Client: My target is the bacteriophage CI repressor N-terminal domain-containing protein from Sinomicrobium: MKFNTIETINECNPAITLKRDYNVDVTLLLKKLKNHLGIQTNIELSRVLDVKPNTISTWKRRNSLDYELIISICNMLDIDLNALFSTEYTRNRSSNSILAVPIEAHYQYVSNYQKEEFLDKMPKCCLPFSFTNPDTRAFQMAGVSMAPTLKEGAFVIGEKINDRNQIEDNTVCILVSKLRGIHINRVMKDAGNPYILNLLNDNENFSNNIVMPVEEITEAWRVTSTLSLDIVKRDH

The starting binder is a nanobody: QLQLVESGGGLVQAGGSLRLSCTASGSERHHGWFRQGPGKEREFVAYIHSDVALGYYADSVKGRFTISRDNAKNTLYLQMNSLKSEDTAVYYCAANLFAHPLKMVWGKGTRVTVSS

Modelled complex:
Amino acid sequence: MKFNTIETINECNPAITLKRDYNVDVTLLLKKLKNHLGIQTNIELSRVLDVKPNTISTWKRRNSLDYELIISICNMLDIDLNALFSTEYTRNRSSNSILAVPIEAHYQYVSNYQKEEFLDKMPKCCLPFSFTNPDTRAFQMAGVSMAPTLKEGAFVIGEKINDRNQIEDNTVCILVSKLRGIHINRVMKDAGNPYILNLLNDNENFSNNIVMPVEEITEAWRVTSTLSLDIVKRDH
Amino acid sequence: QLQLVESGGGLVQAGGSLRLSCTASGSERHHGWFRQGPGKEREFVAYIHSDVALGYYADSVKGRFTISRDNAKNTLYLQMNSLKSEDTAVYYCAANLFAHPLKMVWGKGTRVTVSS
Repeated sequence: MKFNTIETINECNPAITLKRDYNVDVTLLLKKLKNHLGIQTNIELSRVLDVKPNTISTWKRRNSLDYELIISICNMLDIDLNALFSTEYTRNRSSNSILAVPIEAHYQYVSNYQKEEFLDKMPKCCLPFSFTNPDTRAFQMAGVSMAPTLKEGAFVIGEKINDRNQIEDNTVCILVSKLRGIHINRVMKDAGNPYILNLLNDNENFSNNIVMPVEEITEAWRVTSTLSLDIVKRDH
Repeated sequence: QLQLVESGGGLVQAGGSLRLSCTASGSERHHGWFRQGPGKEREFVAYIHSDVALGYYADSVKGRFTISRDNAKNTLYLQMNSLKSEDTAVYYCAANLFAHPLKMVWGKGTRVTVSS
């Protein structure tokens, strides 16, 4: 079973809700991943994941995980994400629902992102895992400028950055600009002017001469994960 | 510069065997085989970590293919047994899996044709 597309996620309805703590059980997920890979120890797992063994222990203790890493490995090895995220953690799917901004809504989002009636009408993604940050949204990637880090048409999941001056160098961000629309890029602060961001494209075929004044930014989101829409196209 | 060179492809009858090899320099730890059949997208075949001797396989080849690596020779192998016509493809070795895609390295590919 391939990973579900955004259309399947958009069909998730919050009408059925159980009052439960919605967190992915990281210990169970890592056990399932070890079983799927045919390995027995956290030391072996740490080598596959390119992390220190104590990182695995910390993840299990804190019930936290680098989901981008897990999704990347599963995508590369053709591992079914639904198999790893078993049904026992999906009983209360409404807590995993996040607002999704498809490409066709990008223009309207820039002008309407503060209006509750607009946000209430936007699609929602219902994912098989929960997020620890309640200020999480998904934005659909337009174009190929961040390929192969972000695939065209993928939904890019970000956590809100409340202080635009706290944008970290060399991170991938979703920037909502009042003048320029929605930009999804790797960000570097300008060395000579702290009020300017340099926007980098990860696709080597694109120039990195885009600049954005911080004053134009109405929202900033730090990218934490992506969902590929084109998993089903492997046969074409 | 890391370069990957595949060899061992060819024409084989169904039920037969082939052994692919891939030589590479460097200390990369994540190695794999991928294949692309006629008119199909490239697909995963097998993965091995240089320090974890156990291979991981796509369901379609599990039990028939064995991935291994000789760390001393920097050589990755794919032993393909009980070959089927659907195994016909160009086979690519890859190194530095799970890295940024610009840092992944692919070989040129070697063609395997399985005749019935």

How does it sit?

Consultant: Numbering each chain sequentially, binder F34, F44, Y47, Y56, L97, F98 and M104 cover a largely helical, hydrophobic patch around target M76 and L77. Binder H30 hydrogen-bonds to target D50, and binder H49 to the backbone of target R47. All structures and binding changes here are computed rather than measured.

Client: True or false: the Y56F, L102W variant binds less tightly than the starting design.

Consultant: True, far less tightly in the prediction. Binder Y56 lies against target H36, L37, L77 and I79, while binder L102 has no steady contact. The variant cannot be placed reliably, so either the lost hydroxyl or the added bulk could be responsible.

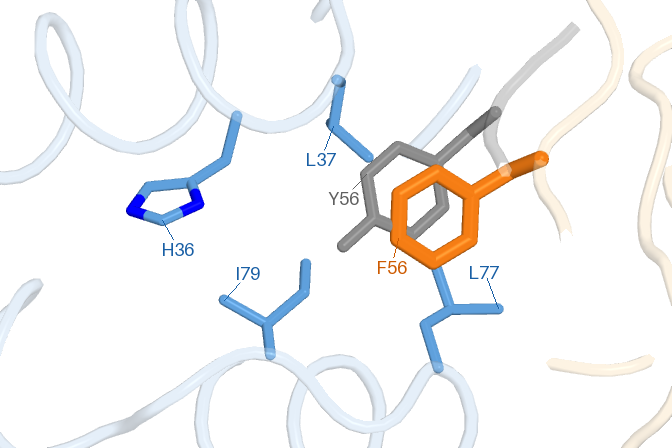
Y56F beside target H36, L37, L77 and I79, with the old side chain gray, the new orange and target residues blue. The close-ups each come from a single predicted structure, whose polar contacts are dashed; a bond that most other predictions lack is treated as absent in the text.

Client: Does Y47R with L54F raise, lower or preserve binding?

Consultant: It lowers predicted binding sharply, leaving no dependable pose. In the parent, meaning the best design so far, Y47 covers target V48 and L77, and L54 meets target G38 and I39. Arginine's charge plausibly suits that greasy surface poorly.

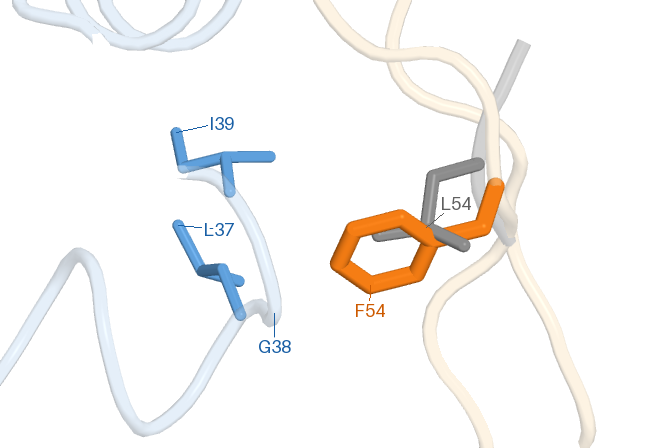
L54F overlaid on the parent's pose, near target L37, G38 and I39.

Client: With H49S and F98S, does the binder become less sticky?

Consultant: Yes, it is predicted to be less sticky, and its placement is uncertain. Serine is probably too short to replace either H49's bond to target R47 or F98's packing against target I73, M76 and L77.

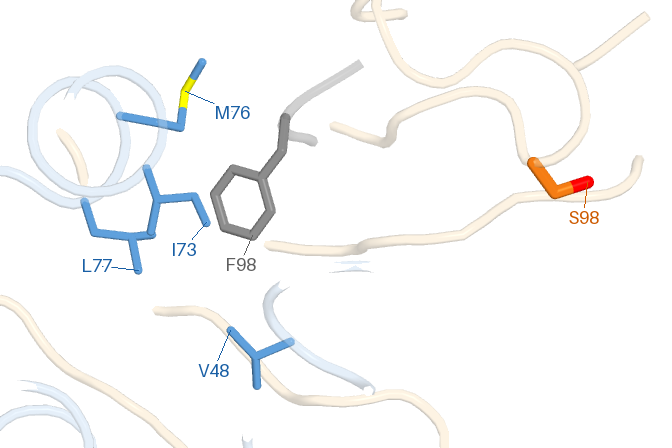
F98S overlaid on the parent's pose, near target I73, M76 and L77.

Client: Would L54I with G55I disrupt binding?

Consultant: No, it enhances predicted binding, and this variant becomes the parent. Binder I54 keeps target I39 and trades target G38 for E44 and V48. Binder I55 grazes target L37, where glycine had no steady contact, and binder F44 gains packing and a backbone hydrogen bond with target D78. The branched side chains may seat the loop better, though neither earns credit alone.

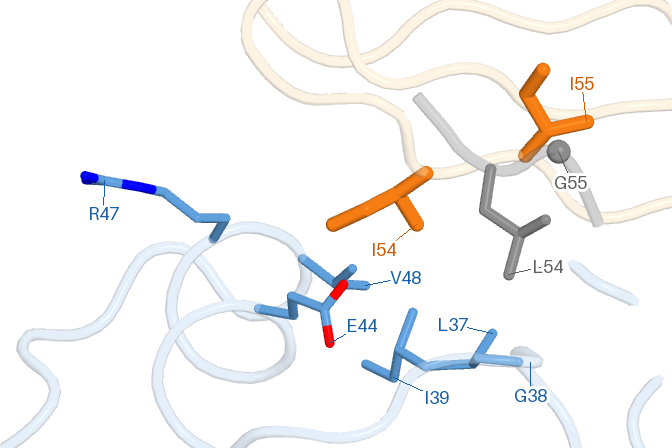
L54I and G55I near target L37, I39, E44 and V48.

Client: Is Y47M with V52Q favourable or unfavourable?

Consultant: Strongly unfavourable in the prediction, with no trustworthy pose. The parent's Y47 rests on target L77, and its V52 on target R47. More flexible side chains may support those contacts less well.

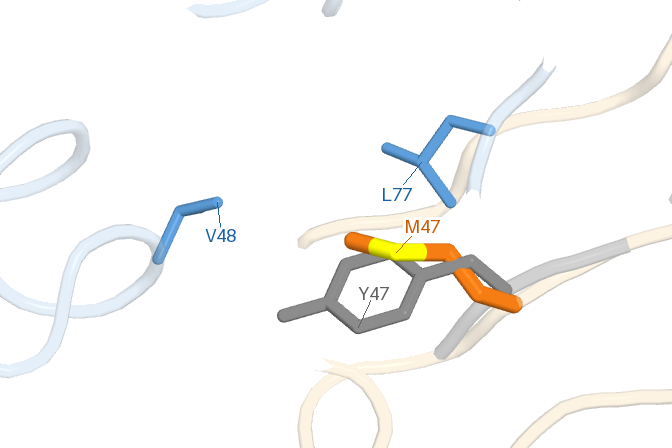
Y47M overlaid on the parent's pose, near target V48 and L77.

Client: True or false: H30E with Y56R loosens binding.

Consultant: True, modelled binding is much weaker and the pose unresolved. Glutamate could repel target D50, the partner of binder H30, while arginine would bring charge to the mostly nonpolar site around binder Y56.

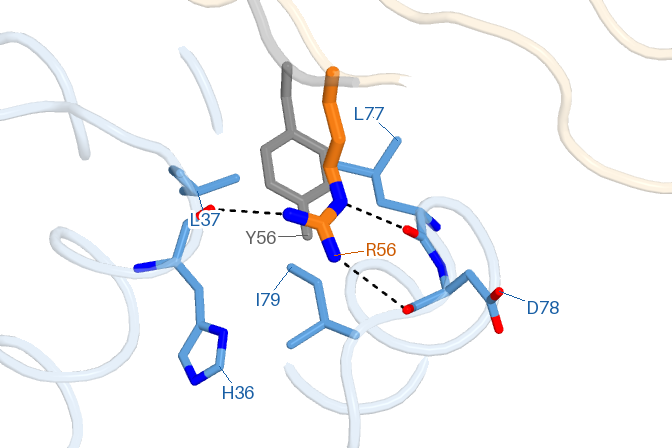
Y56R near target H36, L37, L77 and I79.

Client: Does Y47V with Y56L raise, lower or preserve binding?

Consultant: It lowers expected binding greatly, and no clear pose emerges. Both parent tyrosines touch target L77. Their replacements are hydrophobic but smaller, suggesting that greasiness alone is not enough.

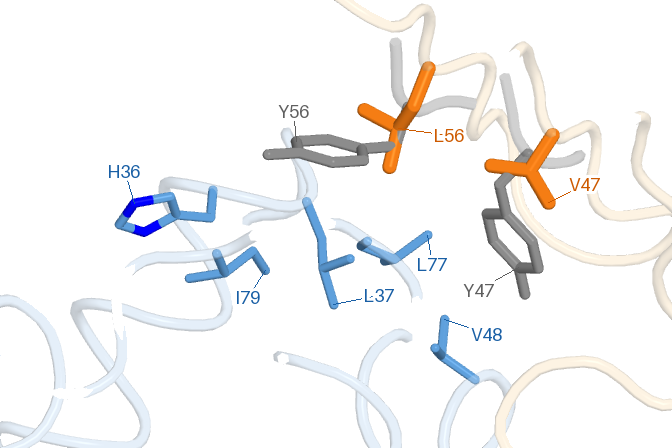
Y56L and Y47V near target H36, L37, V48 and L77.

Client: Do I54V and Y56D make the binder less sticky?

Consultant: Yes, far less sticky by prediction, with no reliable placement. Valine shortens the side chain reaching target I39, E44 and V48, and aspartate is probably costly to bury beside target L37 and L77.

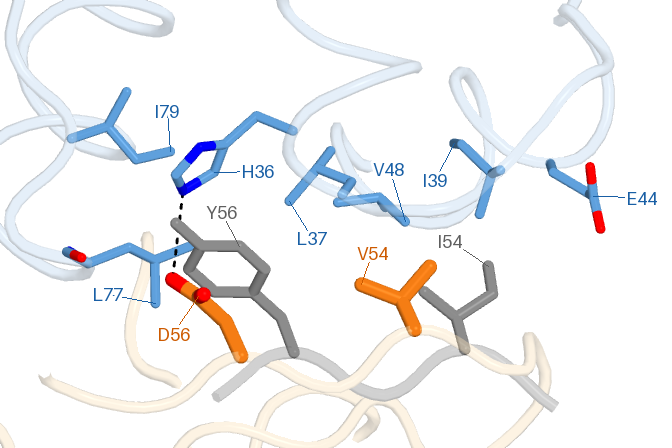
I54V and Y56D near target L37, I39, V48 and L77.

Client: Would F98W with M104V disrupt binding?

Consultant: No, predicted binding improves, making this the new parent. Binder W98 retains the packing against target I73, M76 and L77 and adds a hydrogen bond to the backbone of target V48. Tryptophan's ring NH, which phenylalanine lacks, could explain the gain. However, binder position 104 also eases away from target M76, and the effects are not separated.

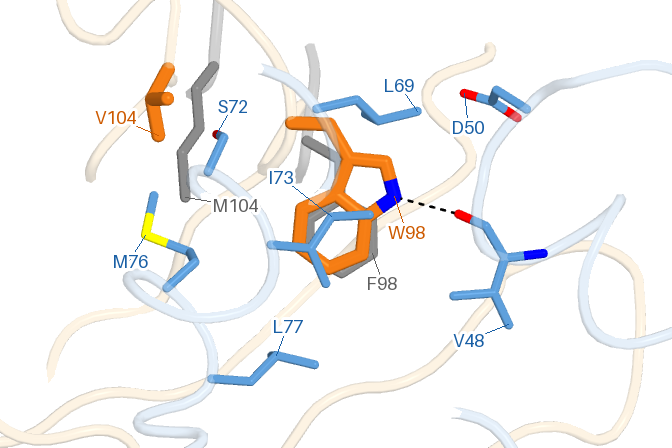
F98W and M104V near target V48, I73, M76 and L77.

Client: State whether R29W with V104I is favourable or unfavourable.

Consultant: Very unfavourable as modelled, and the pose is uncertain. R29W removes the parent's salt bridge to target D50. That seems the likelier cause, since binder V104 only brushes target M76.

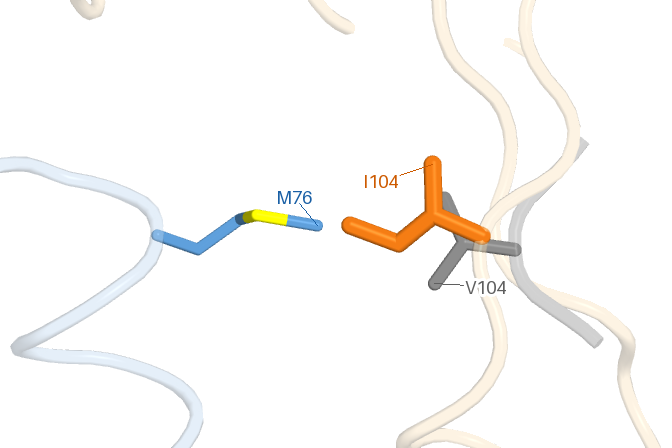
V104I overlaid on the parent's pose, near target M76.

Client: True or false: the H49Q, Y56M variant binds less tightly than the parent.

Consultant: True, it is predicted to bind far less tightly, without a settled pose. In this parent, Y56 hydrogen-bonds to target H36, and H49 to the backbone of target R47. Methionine lacks tyrosine's ring and hydroxyl, and glutamine may not reproduce histidine's geometry.

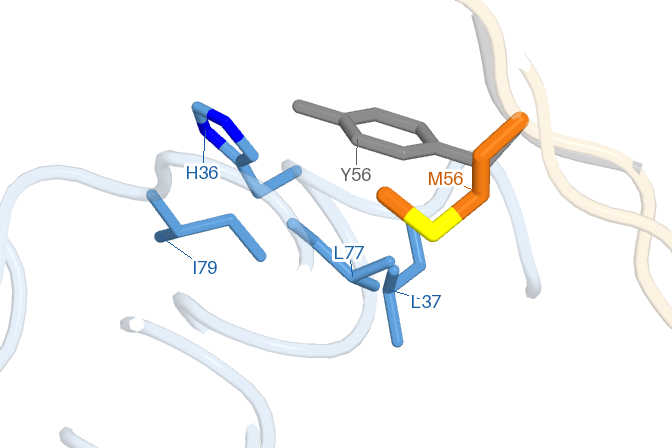
Y56M overlaid on the parent's pose, near target H36, L37, L77 and I79.

Client: Does W98L with A99Y raise, lower or preserve binding?

Consultant: It lowers computed binding steeply. Binder L98 touches target V48, I73 and L77 but loses target M76 and the backbone hydrogen bond. Binder Y99 gains packing and a hydrogen bond with target D50, apparently too little to compensate.

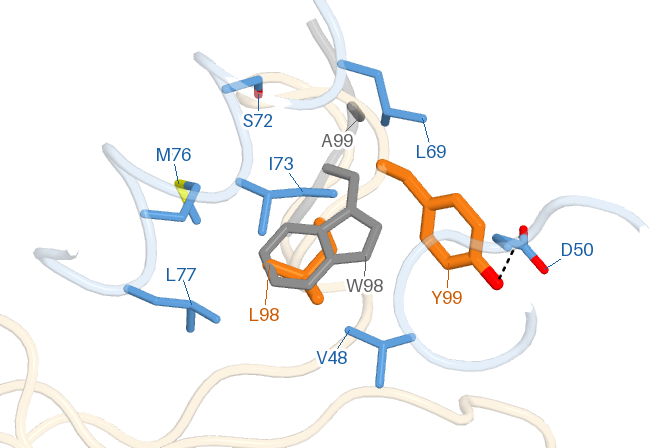
W98L and A99Y near target V48, D50, I73 and M76.

Client: With D51W and W98F, is the binder less sticky?

Consultant: Yes, it is expected to be less sticky. Binder position 51 has no steady contact in parent or variant. Binder F98 keeps the hydrophobic packing but loses the bond to target V48, which supports that bond's value without isolating it.

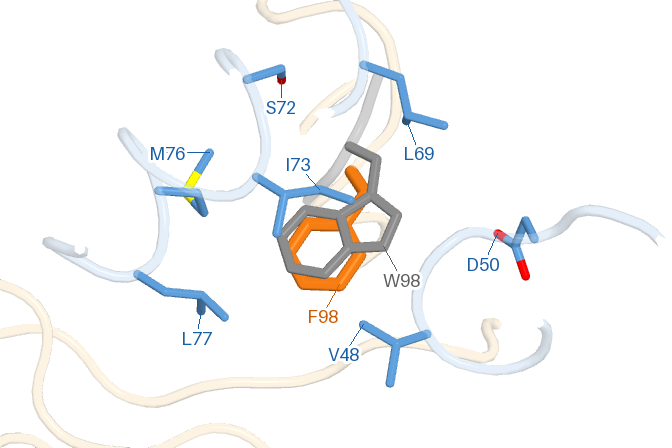
W98F near target V48, I73, M76 and L77.

Client: Would Y56K with W98R disrupt binding?

Consultant: Yes, severely in the prediction. Binder K56 only skims the tyrosine's site, and binder R98 leaves the hydrophobic patch to graze target D50. The pose shifts: binder R29 and H30 gain hydrogen bonds to the target backbone, while binder F44 and H49 lose their hydrogen bonds. Charged chains seem poor substitutes for these rings.

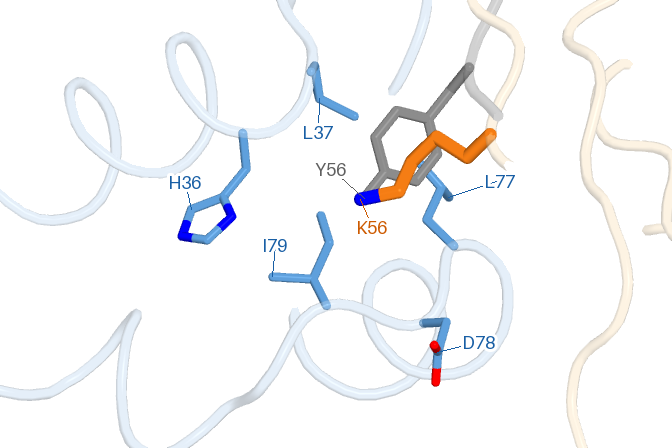
Y56K near target H36, L77, D78 and I79.

Client: Is H49D with L97A favourable or unfavourable?

Consultant: Highly unfavourable by prediction, with no convincing pose. Alanine probably falls short of target M76, which binder L97 covers. Aspartate might seem to suit target R47, but binder H49 bonds to that residue's backbone, a role that opposite charge need not fill.

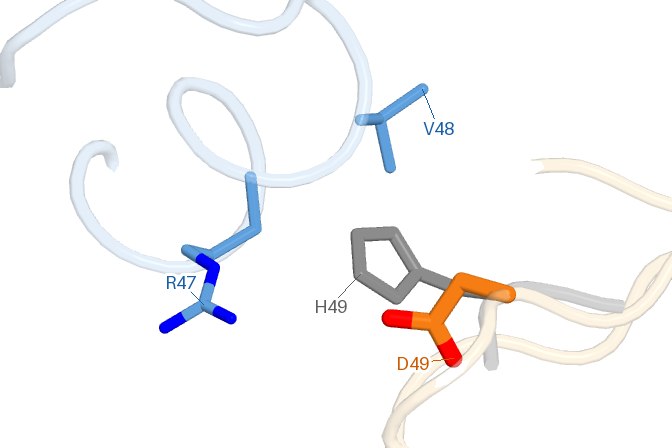
H49D overlaid on the parent's pose, near target R47 and V48.

Client: True or false: V52E with W98V weakens binding.

Consultant: True, predicted binding falls a long way and the placement is unclear. Valine lacks the reach and hydrogen-bond donor of binder W98. Any attraction between binder E52 and target R47, which V52 touches, appears insufficient.

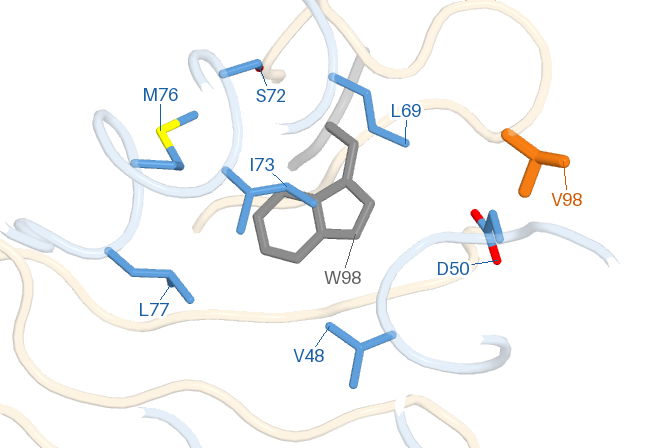
W98V overlaid on the parent's pose, near target V48, I73, M76 and L77.

Client: Does Y56M with A99L raise, lower or preserve binding?

Consultant: It lowers modelled binding greatly. Binder M56 keeps only target L37, losing H36, L77 and I79. Binder position 99 has no steady contact before or after, so losing tyrosine is the likelier cause.

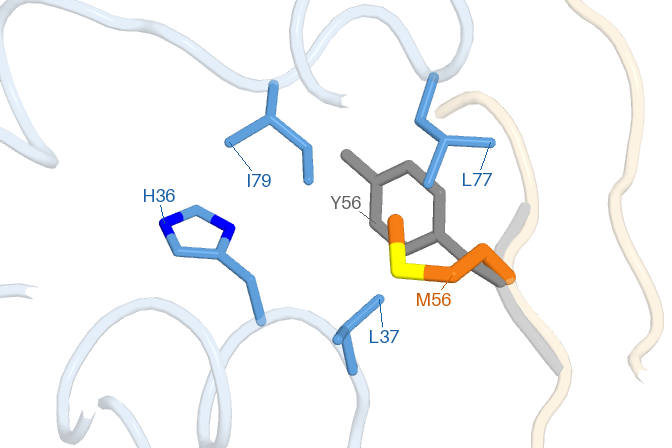
Y56M with the parent overlaid on the variant's pose, near target H36, L37, L77 and I79.

Client: Which design comes out best overall?

Consultant: The one carrying L54I, G55I, F98W and M104V: QLQLVESGGGLVQAGGSLRLSCTASGSERHHGWFRQGPGKEREFVAYIHSDVAIIYYADSVKGRFTISRDNAKNTLYLQMNSLKSEDTAVYYCAANLWAHPLKVVWGKGTRVTVSS

It is predicted to bind far better than the start, with moderate confidence in its interface.

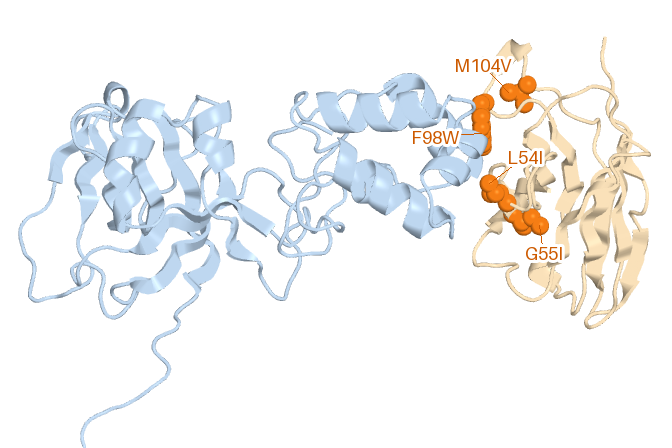
The final complex, with the target pale blue, the binder pale orange and the mutated side chains as orange spheres.

Client: What does this target want from a binder?

Consultant: The predictions favour aromatic side chains that both pack and hydrogen-bond: binder Y56 against target H36, L37, L77 and I79, and binder W98 across target I73, M76 and L77, reaching the backbone of V48. Binder F34, F44, Y47, I54 and L97 supply surrounding hydrophobic cover. At the polar edge, binder R29 and H30 pair with target D50, and binder H49 with the backbone of target R47.

Because the mutations come in pairs, single-position lessons remain inferences. Still, the predictions argue against small, aliphatic or charged replacements at binder positions 47, 56 and 98, and against giving up the polar partners at 29, 30 and 49.